The surface this binder covers is the edge of a sheet, together with the helices and loops beside it, on a bacterial acyl dehydratase. The binder is an 89-residue miniprotein. Every structure and outcome here comes from prediction, and no binding has been measured.

The target sequence: MVGKAGEPRTAATPISAARIQLFAAMVRDGNRSYWDAEFARQRWGGLLAPPALLMGWLVPPPWQPGGRPPTASLALRVPLPGTTFINAANVVEFLHPILEGDRLTAIEELVSVSPEKRTRLGAGHFVETLETYRRQDGAVVAMSRNTLFRFTPESLP

The starting binder: GLARYRYRLEARSMRLAVDGDTVTVSGLLVRETVYGDDDDDPFRLAASFPLSPDKLAVIVPEDDDPDRPASSFRIFILASDGSLVREQS

Predicted structure:
Amino acid sequence: MVGKAGEPRTAATPISAARIQLFAAMVRDGNRSYWDAEFARQRWGGLLAPPALLMGWLVPPPWQPGGRPPTASLALRVPLPGTTFINAANVVEFLHPILEGDRLTAIEELVSVSPEKRTRLGAGHFVETLETYRRQDGAVVAMSRNTLFRFTPESLP
Amino acid sequence: GLARYRYRLEARSMRLAVDGDTVTVSGLLVRETVYGDDDDDPFRLAASFPLSPDKLAVIVPEDDDPDRPASSFRIFILASDGSLVREQS
């Protein structure tokens, strides 16, 4: 299981200016990278996708011809007794600007599964995954390392 | 040419729980910039997590200071097209 990669997931649509600016408006972020196409082109090569939406670009529409692709993380597919989970840690590194017009592909890899650990939430296992995001030309633009804790809340003796 | 950047965004012990329509968040959100210049200014300290197969929770600090760890948040629940389903705090 460790070292196993999931199926590649490719965004259903390219990143749009409308989606970028809807998010920027929602969080009241006036940065010119999101609002000024000429500034953003000169600074980044195009209108900048907000870093906080990285995972959002891969959320598939609720319906599409041919059916919805599976979205479950490898961390949830490891055969472990715990059915409850939290995100214990997440670190994202951005290597290149992600821009309007980019279509991202993500590949997840299972990095580690801990031995059983006892916490105040219960007994469980820490599951680490690495998700690598590539743009359409194959360049890695971001890497997300996530640690999920999978546990049973009433498993403590 | 173009500006280059590297950013690290870290969510420590971030916990999302759903109870009916209410999402609660606890933990710390920390930004660590690998490049320490003005070219990194487009970042807001924020994190996102899948809430369900078709919804994303975006977690934004109450205080808009990207250089401080944050532990109090506004929560935006987004549909797959980026539209706002609801906001809570």
């Amino acid at each position: 299981m460790v070292g196993k990669a999931g199926e590649p997931r490719t965004a259903a649509t390219p990143i749009s200016a409308a989606r970028i600016q809807l998010f920027a408006a929602m969080v009241r972020d006036g940065n010119r990278s999101y609002w000024d196409a000429e500034f953003a082109r000169q600074r980044w090569g195009g209108l900048l996708a907000p870093p906080a939406l990285l995972m959002g670009w891969l959320v598939p529409p609720p319906w599409q011809p041919g059916g919805r692709p599976p979205t479950a993380s490898l961390a949830l597919r490891v055969p472990l007794p715990g059915t409850t989970f939290i995100n214990a840690a997440n670190v994202v590194e951005f290597l290149h600007p992600i821009l309007e017009g980019d279509r991202l592909t993500a590949i997840e890899e299972l990095v580690s599964v801990s031995p059983e650990k006892r916490t105040r939430l219960g007994a469980g296992h820490f599951v680490e995954t690495l998700e690598t995001y590539r743009r359409q030309d194959g360049a890695v633009v971001a890497m997300s390392r996530n640690t999920l804790f999978r546990f049973t809340p009433e498993s403590l003796p | 040419g173009l500006a280059r950047y590297r950013y690290r965004l870290e969510a420590r012990s971030m916990r999302l729980a759903v109870d009916g329509d209410t999402v609660t968040v606890s933990g710390l959100l920390v930004r660590e910039t690998v490049y320490g210049d003005d070219d990194d200014d487009p970042f807001r300290l924020a994190a996102s997590f899948p809430l369900s197969p078709d919804k994303l929770a975006v977690i934004v600090p109450e205080d808009d200071d990207p250089d401080r760890p944050a532990s109090s948040f506004r929560i935006f629940i987004l549909a797959s097209d980026g539209s706002l389903v609801r906001e809570q705090s």

In the starting model, the binder's first strand pairs with target residues N87 to F94. A binder loop lies against target N31, Y34 and P51, and later strands cover target F23, M26, M55 and G56. Each step changes binder residues in the baseline, the best design so far.

We begin with L9->M/E10->V, which is computed to be neutral. Binder L9 makes a backbone hydrogen bond to target V92 and packs against F94, while E10 rests on target V91. Their replacements only graze the target strand. A new hydrogen bond from binder S80 to the backbone of target P60 may offset this. The baseline stays.

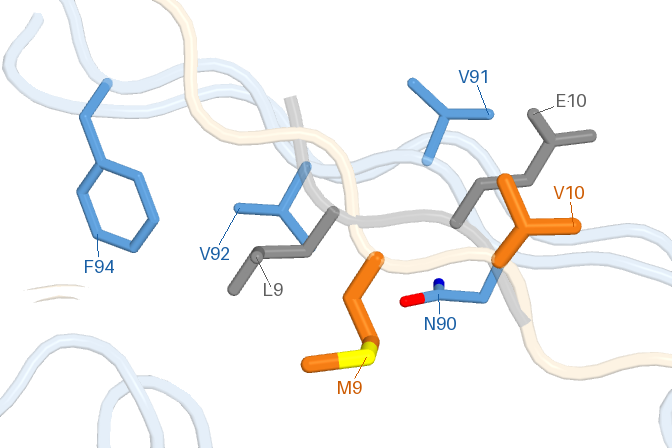
L9->M/E10->V beside target N90, V91, V92 and F94, with old side chains gray, new ones orange and target residues blue. Here and below, any dashes link polar atoms that lie close in one sampled model; the discussion ignores those that don't recur across predictions.

Next, L56->Y/D81->Q is computed to be strongly unfavorable. Binder L56 sits against target G56, and D81 just brushes target R19. The variant has no reliable pose, and we drop it. Tyrosine may fit poorly so close to the target backbone, but the loss of aspartate's charge could also matter.

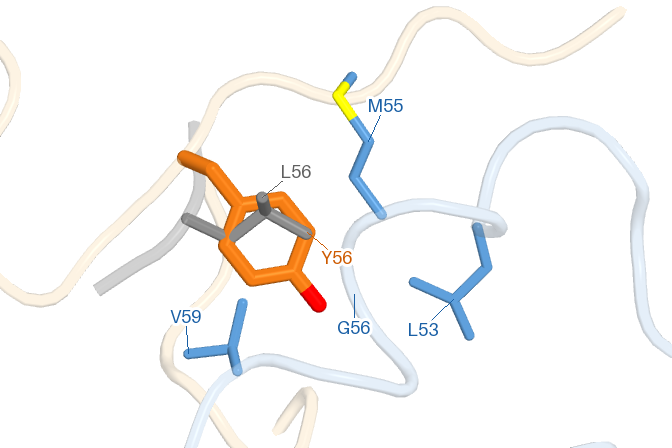
L56->Y with target L53, M55, G56 and V59.

For M14->L/D39->E, the computed effect is neutral. Binder M14 has a backbone hydrogen bond to target N87, whereas leucine only skims N87 and A88. Neither acid at position 39 holds a steady contact. The lost bond carries no evident cost, and the baseline stands.

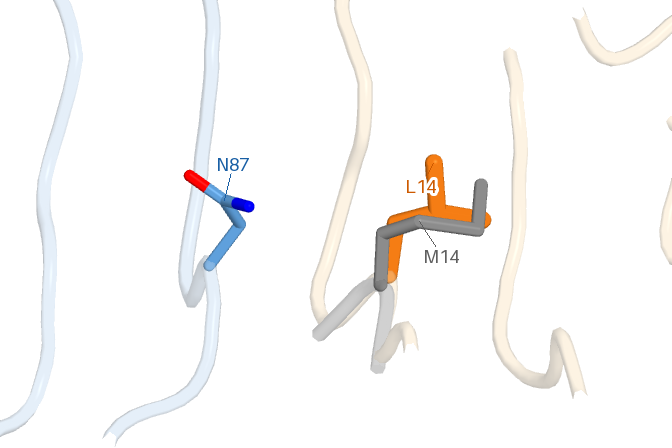
M14->L next to target N87.

A11->M/L78->R is computed to be very unfavorable. In the baseline, binder A11 pairs with the backbone of target N90, and L78 packs against target M26. The variant cannot be placed with confidence and is discarded. Methionine might crowd the paired strands, or arginine might put a charge on a greasy patch.

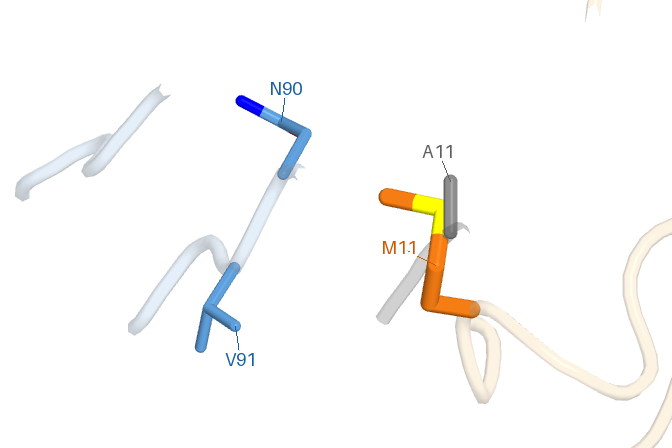
A11->M laid onto the earlier pose, near target N90 and V91.

Now take D40->P/P53->A, which is computed to be favorable. Position 40 has no stable contact before or after, and alanine keeps proline's backbone hydrogen bond to target R68. The differences lie elsewhere: binder Y7 gains packing on target P51 and F94, and M14 on N87, while binder S13 and P42 lose contacts. Perhaps proline at 40 stiffens its loop, though the contacts don't settle the cause. Both changes enter the baseline.

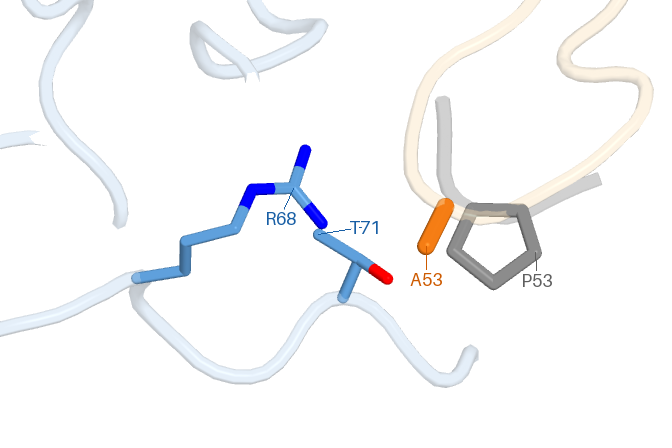
P53->A with target R68 and T71.

With E10->D/A11->P, the step is computed to be sharply unfavorable. Binder position 10 leaves target V91, and position 11 loses its backbone bond to target N90. The pose shifts, with binder L2 taking over from Y5 on target H96 and P97. Proline has no amide hydrogen and aspartate is a poor strand former, so either could disrupt the pairing. We keep neither.

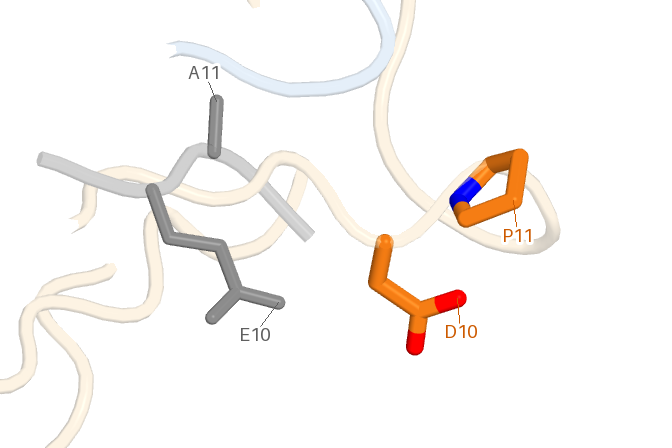
E10->D/A11->P with the old binder laid onto the new pose, where no target residue is close enough to draw.

L56->K/D81->E is also computed to be heavily unfavorable. No trustworthy pose remains to replace the contact between binder L56 and target G56, and the baseline holds. This time position 81 keeps its negative charge near target R19. That points suspicion toward losing the leucine, although position 56 has not been changed alone.

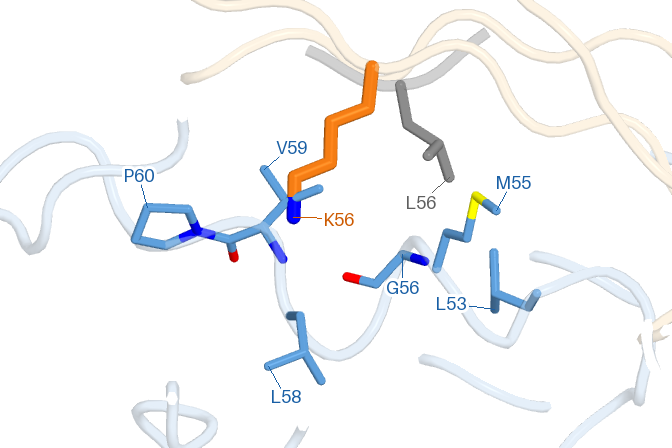
L56->K laid onto the earlier pose, among target L53, M55, G56, L58, V59 and P60.

The pair E10->I/L78->V comes out neutral in the computation. Isoleucine gives up the binder's contact with target V91 and only grazes N90. Valine still packs on target M26, as leucine did, which suggests that a smaller hydrophobic group serves there. Neither is carried forward.

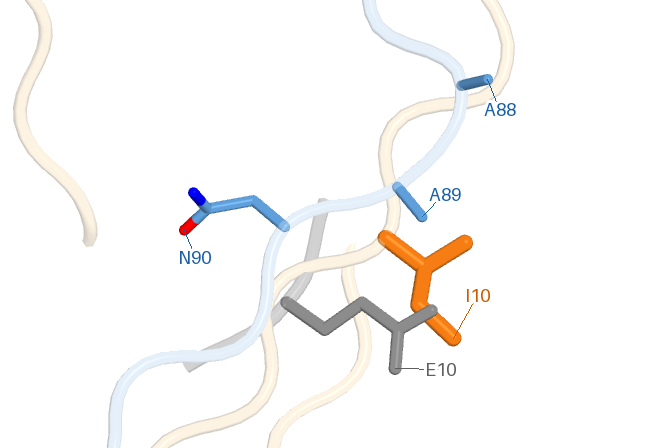
E10->I near target A88, A89 and N90, with the old binder laid onto the new pose.

Then comes L9->Y/D41->A, computed to be unfavorable. Tyrosine packs against target V92 but lacks leucine's backbone bond to it. Alanine barely reaches target N31, to which binder D41 made a backbone hydrogen bond. Both the strand and the loop appear to loosen, so we cannot assign the cost to one. The baseline is unchanged.

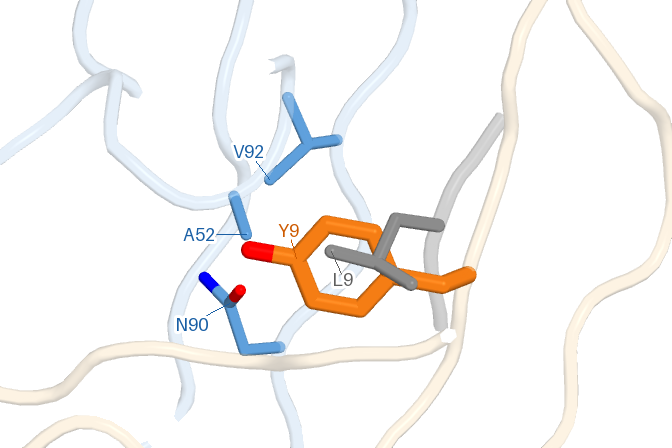
L9->Y beside target A52, N90 and V92.

L9->M/F43->L is computed to be unfavorable as well, and is set aside. Here methionine keeps the backbone bond to target V92. Binder F43 spans target N31, Y34, L48 and P51, while leucine reaches only L48 and P51. Since L9->M was part of a neutral step earlier, losing the broad aromatic ring is the likelier cause.

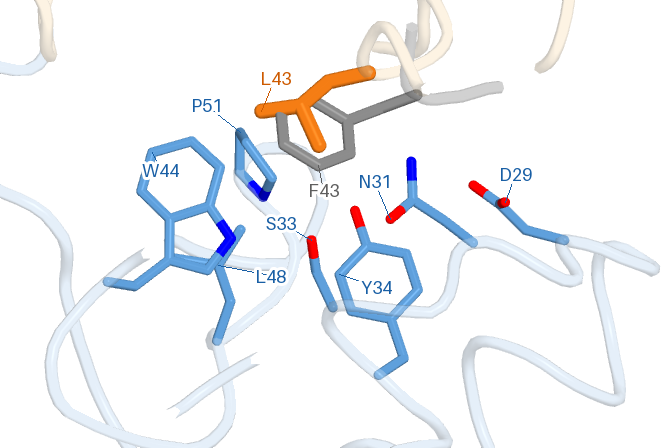
F43->L amid target N31, Y34, L48, P51 and their neighbors.

We turn to S48->L/V60->Y, and the result is computed to be unfavorable. Binder S48 hydrogen-bonds to the backbone of target A52, and leucine trades that for packing on target L53 and M55. Tyrosine at 60 rests on target V27, as valine did. The added packing may not repay the lost hydrogen bonding, or tyrosine may be too bulky. We stay with the baseline.

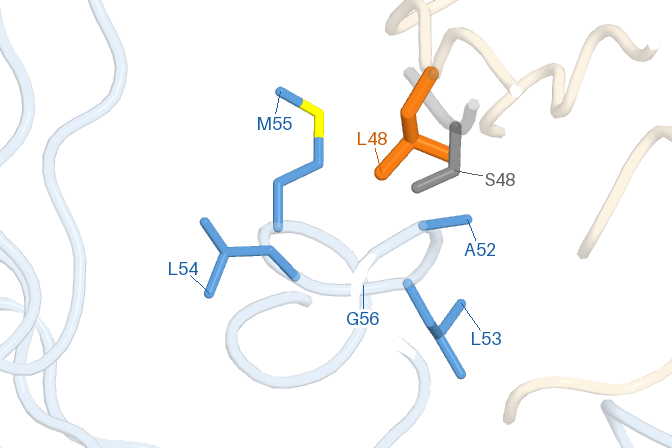
S48->L along target A52 to G56.

F43->T/D81->Q is computed to be severely unfavorable, leaving no dependable pose, and is dropped. Threonine is probably too small to replace the ring of binder F43 against target Y34, L48 and P51. But D81->Q again removes a charge near target R19, so the blame may be shared.

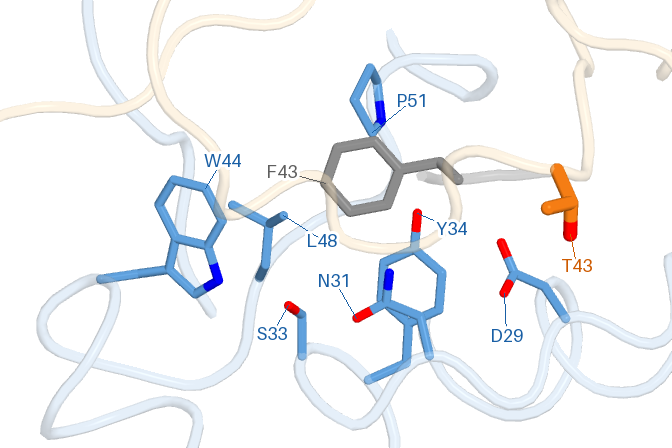
F43->T laid onto the earlier pose, near target N31, Y34, L48 and P51.

The step P50->F/A53->P is computed to be favorable. Binder P50 touches target M55, and phenylalanine extends that contact to V59. Position 53 returns to proline and keeps its backbone bond to target R68. Binder L9, L16 and P40 also gain packing, while S48 loses its backbone pairing with target A52. Fuller cover of a hydrophobic patch by the ring is a plausible explanation. This becomes the baseline.

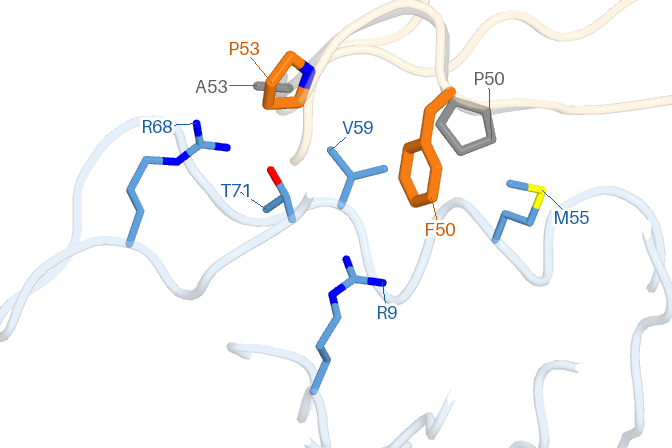
P50->F/A53->P with target M55, V59, R68 and T71.

M14->R/L51->A is computed to be favorable, and both changes are kept. Binder M14 packs along target N87, A88 and A89, whereas arginine lies against target R120, despite their like charges. Position 51 has no lasting contact either way. Binder R6 and R15 gain packing on target L95 and I86, and P53 loses its bond to target R68. Arginines can stack, but these contacts do not clearly explain the gain.

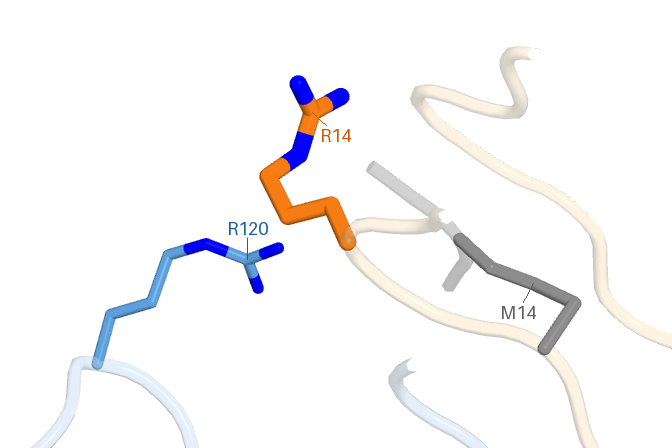
M14->R beside target R120, with the old binder laid onto the new pose.

Y5->H/F43->Y is computed to be unfavorable. Binder Y5 packs on target W44, L48, F94, H96 and P97, and histidine retains only W44 and P97. Tyrosine at 43 holds only target P51, and binder L2 and A3 lose contacts too. A smaller ring at 5 and an added hydroxyl at 43 may each fit less well. The baseline stays.

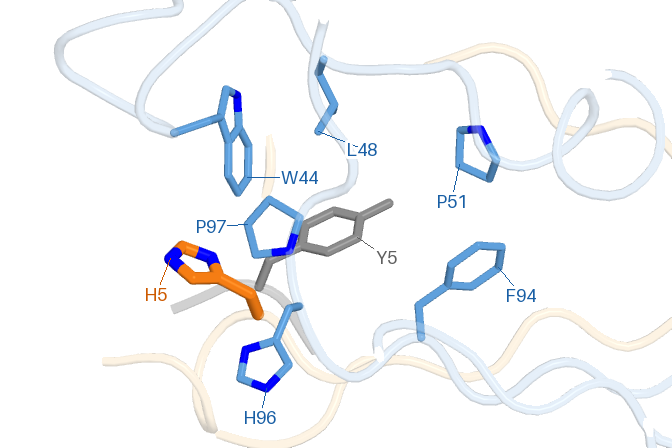
Y5->H among target W44, L48, P51, F94, H96 and P97.

The best design overall therefore carries M14->R/D40->P/P50->F/L51->A. It is computed to be far more favorable than the start, with a confidently predicted interface.

Its sequence: GLARYRYRLEARSRRLAVDGDTVTVSGLLVRETVYGDDDPDPFRLAASFFASPDKLAVIVPEDDDPDRPASSFRIFILASDGSLVREQS

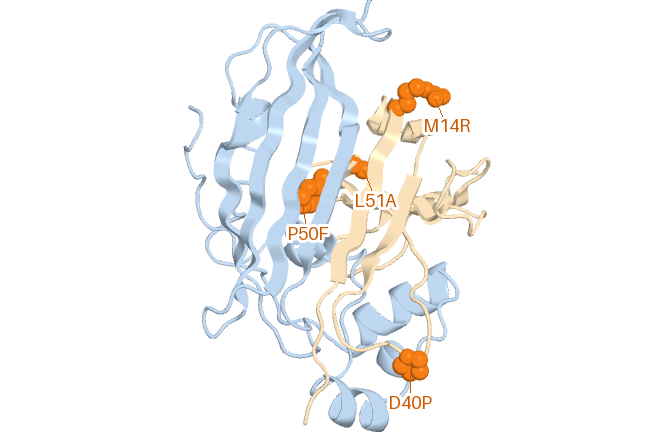
The whole final complex, with the target pale blue, the binder pale orange and side chains that differ from the start as orange spheres.

So what does this target want? Because the changes came in pairs, the lessons are inferences. The predictions favor a binder strand that pairs with target N87 to F94, with leucine or methionine at 9, alanine at 11 and some freedom at 10 and 14. They favor tyrosine at binder position 5 against target W44 and F94, and phenylalanine at 43 against target Y34, L48 and P51. Over target M55, G56 and V59, they favor phenylalanine at 50 and leucine at 56, and on target M26, leucine or valine at 78. They also support proline at binder position 40, serine at 48 and keeping the aspartates at 41 and 81. They argue against proline in the pairing strand, charged side chains at 56 or 78, tyrosine at 9 or 56, and smaller or more polar replacements for F43.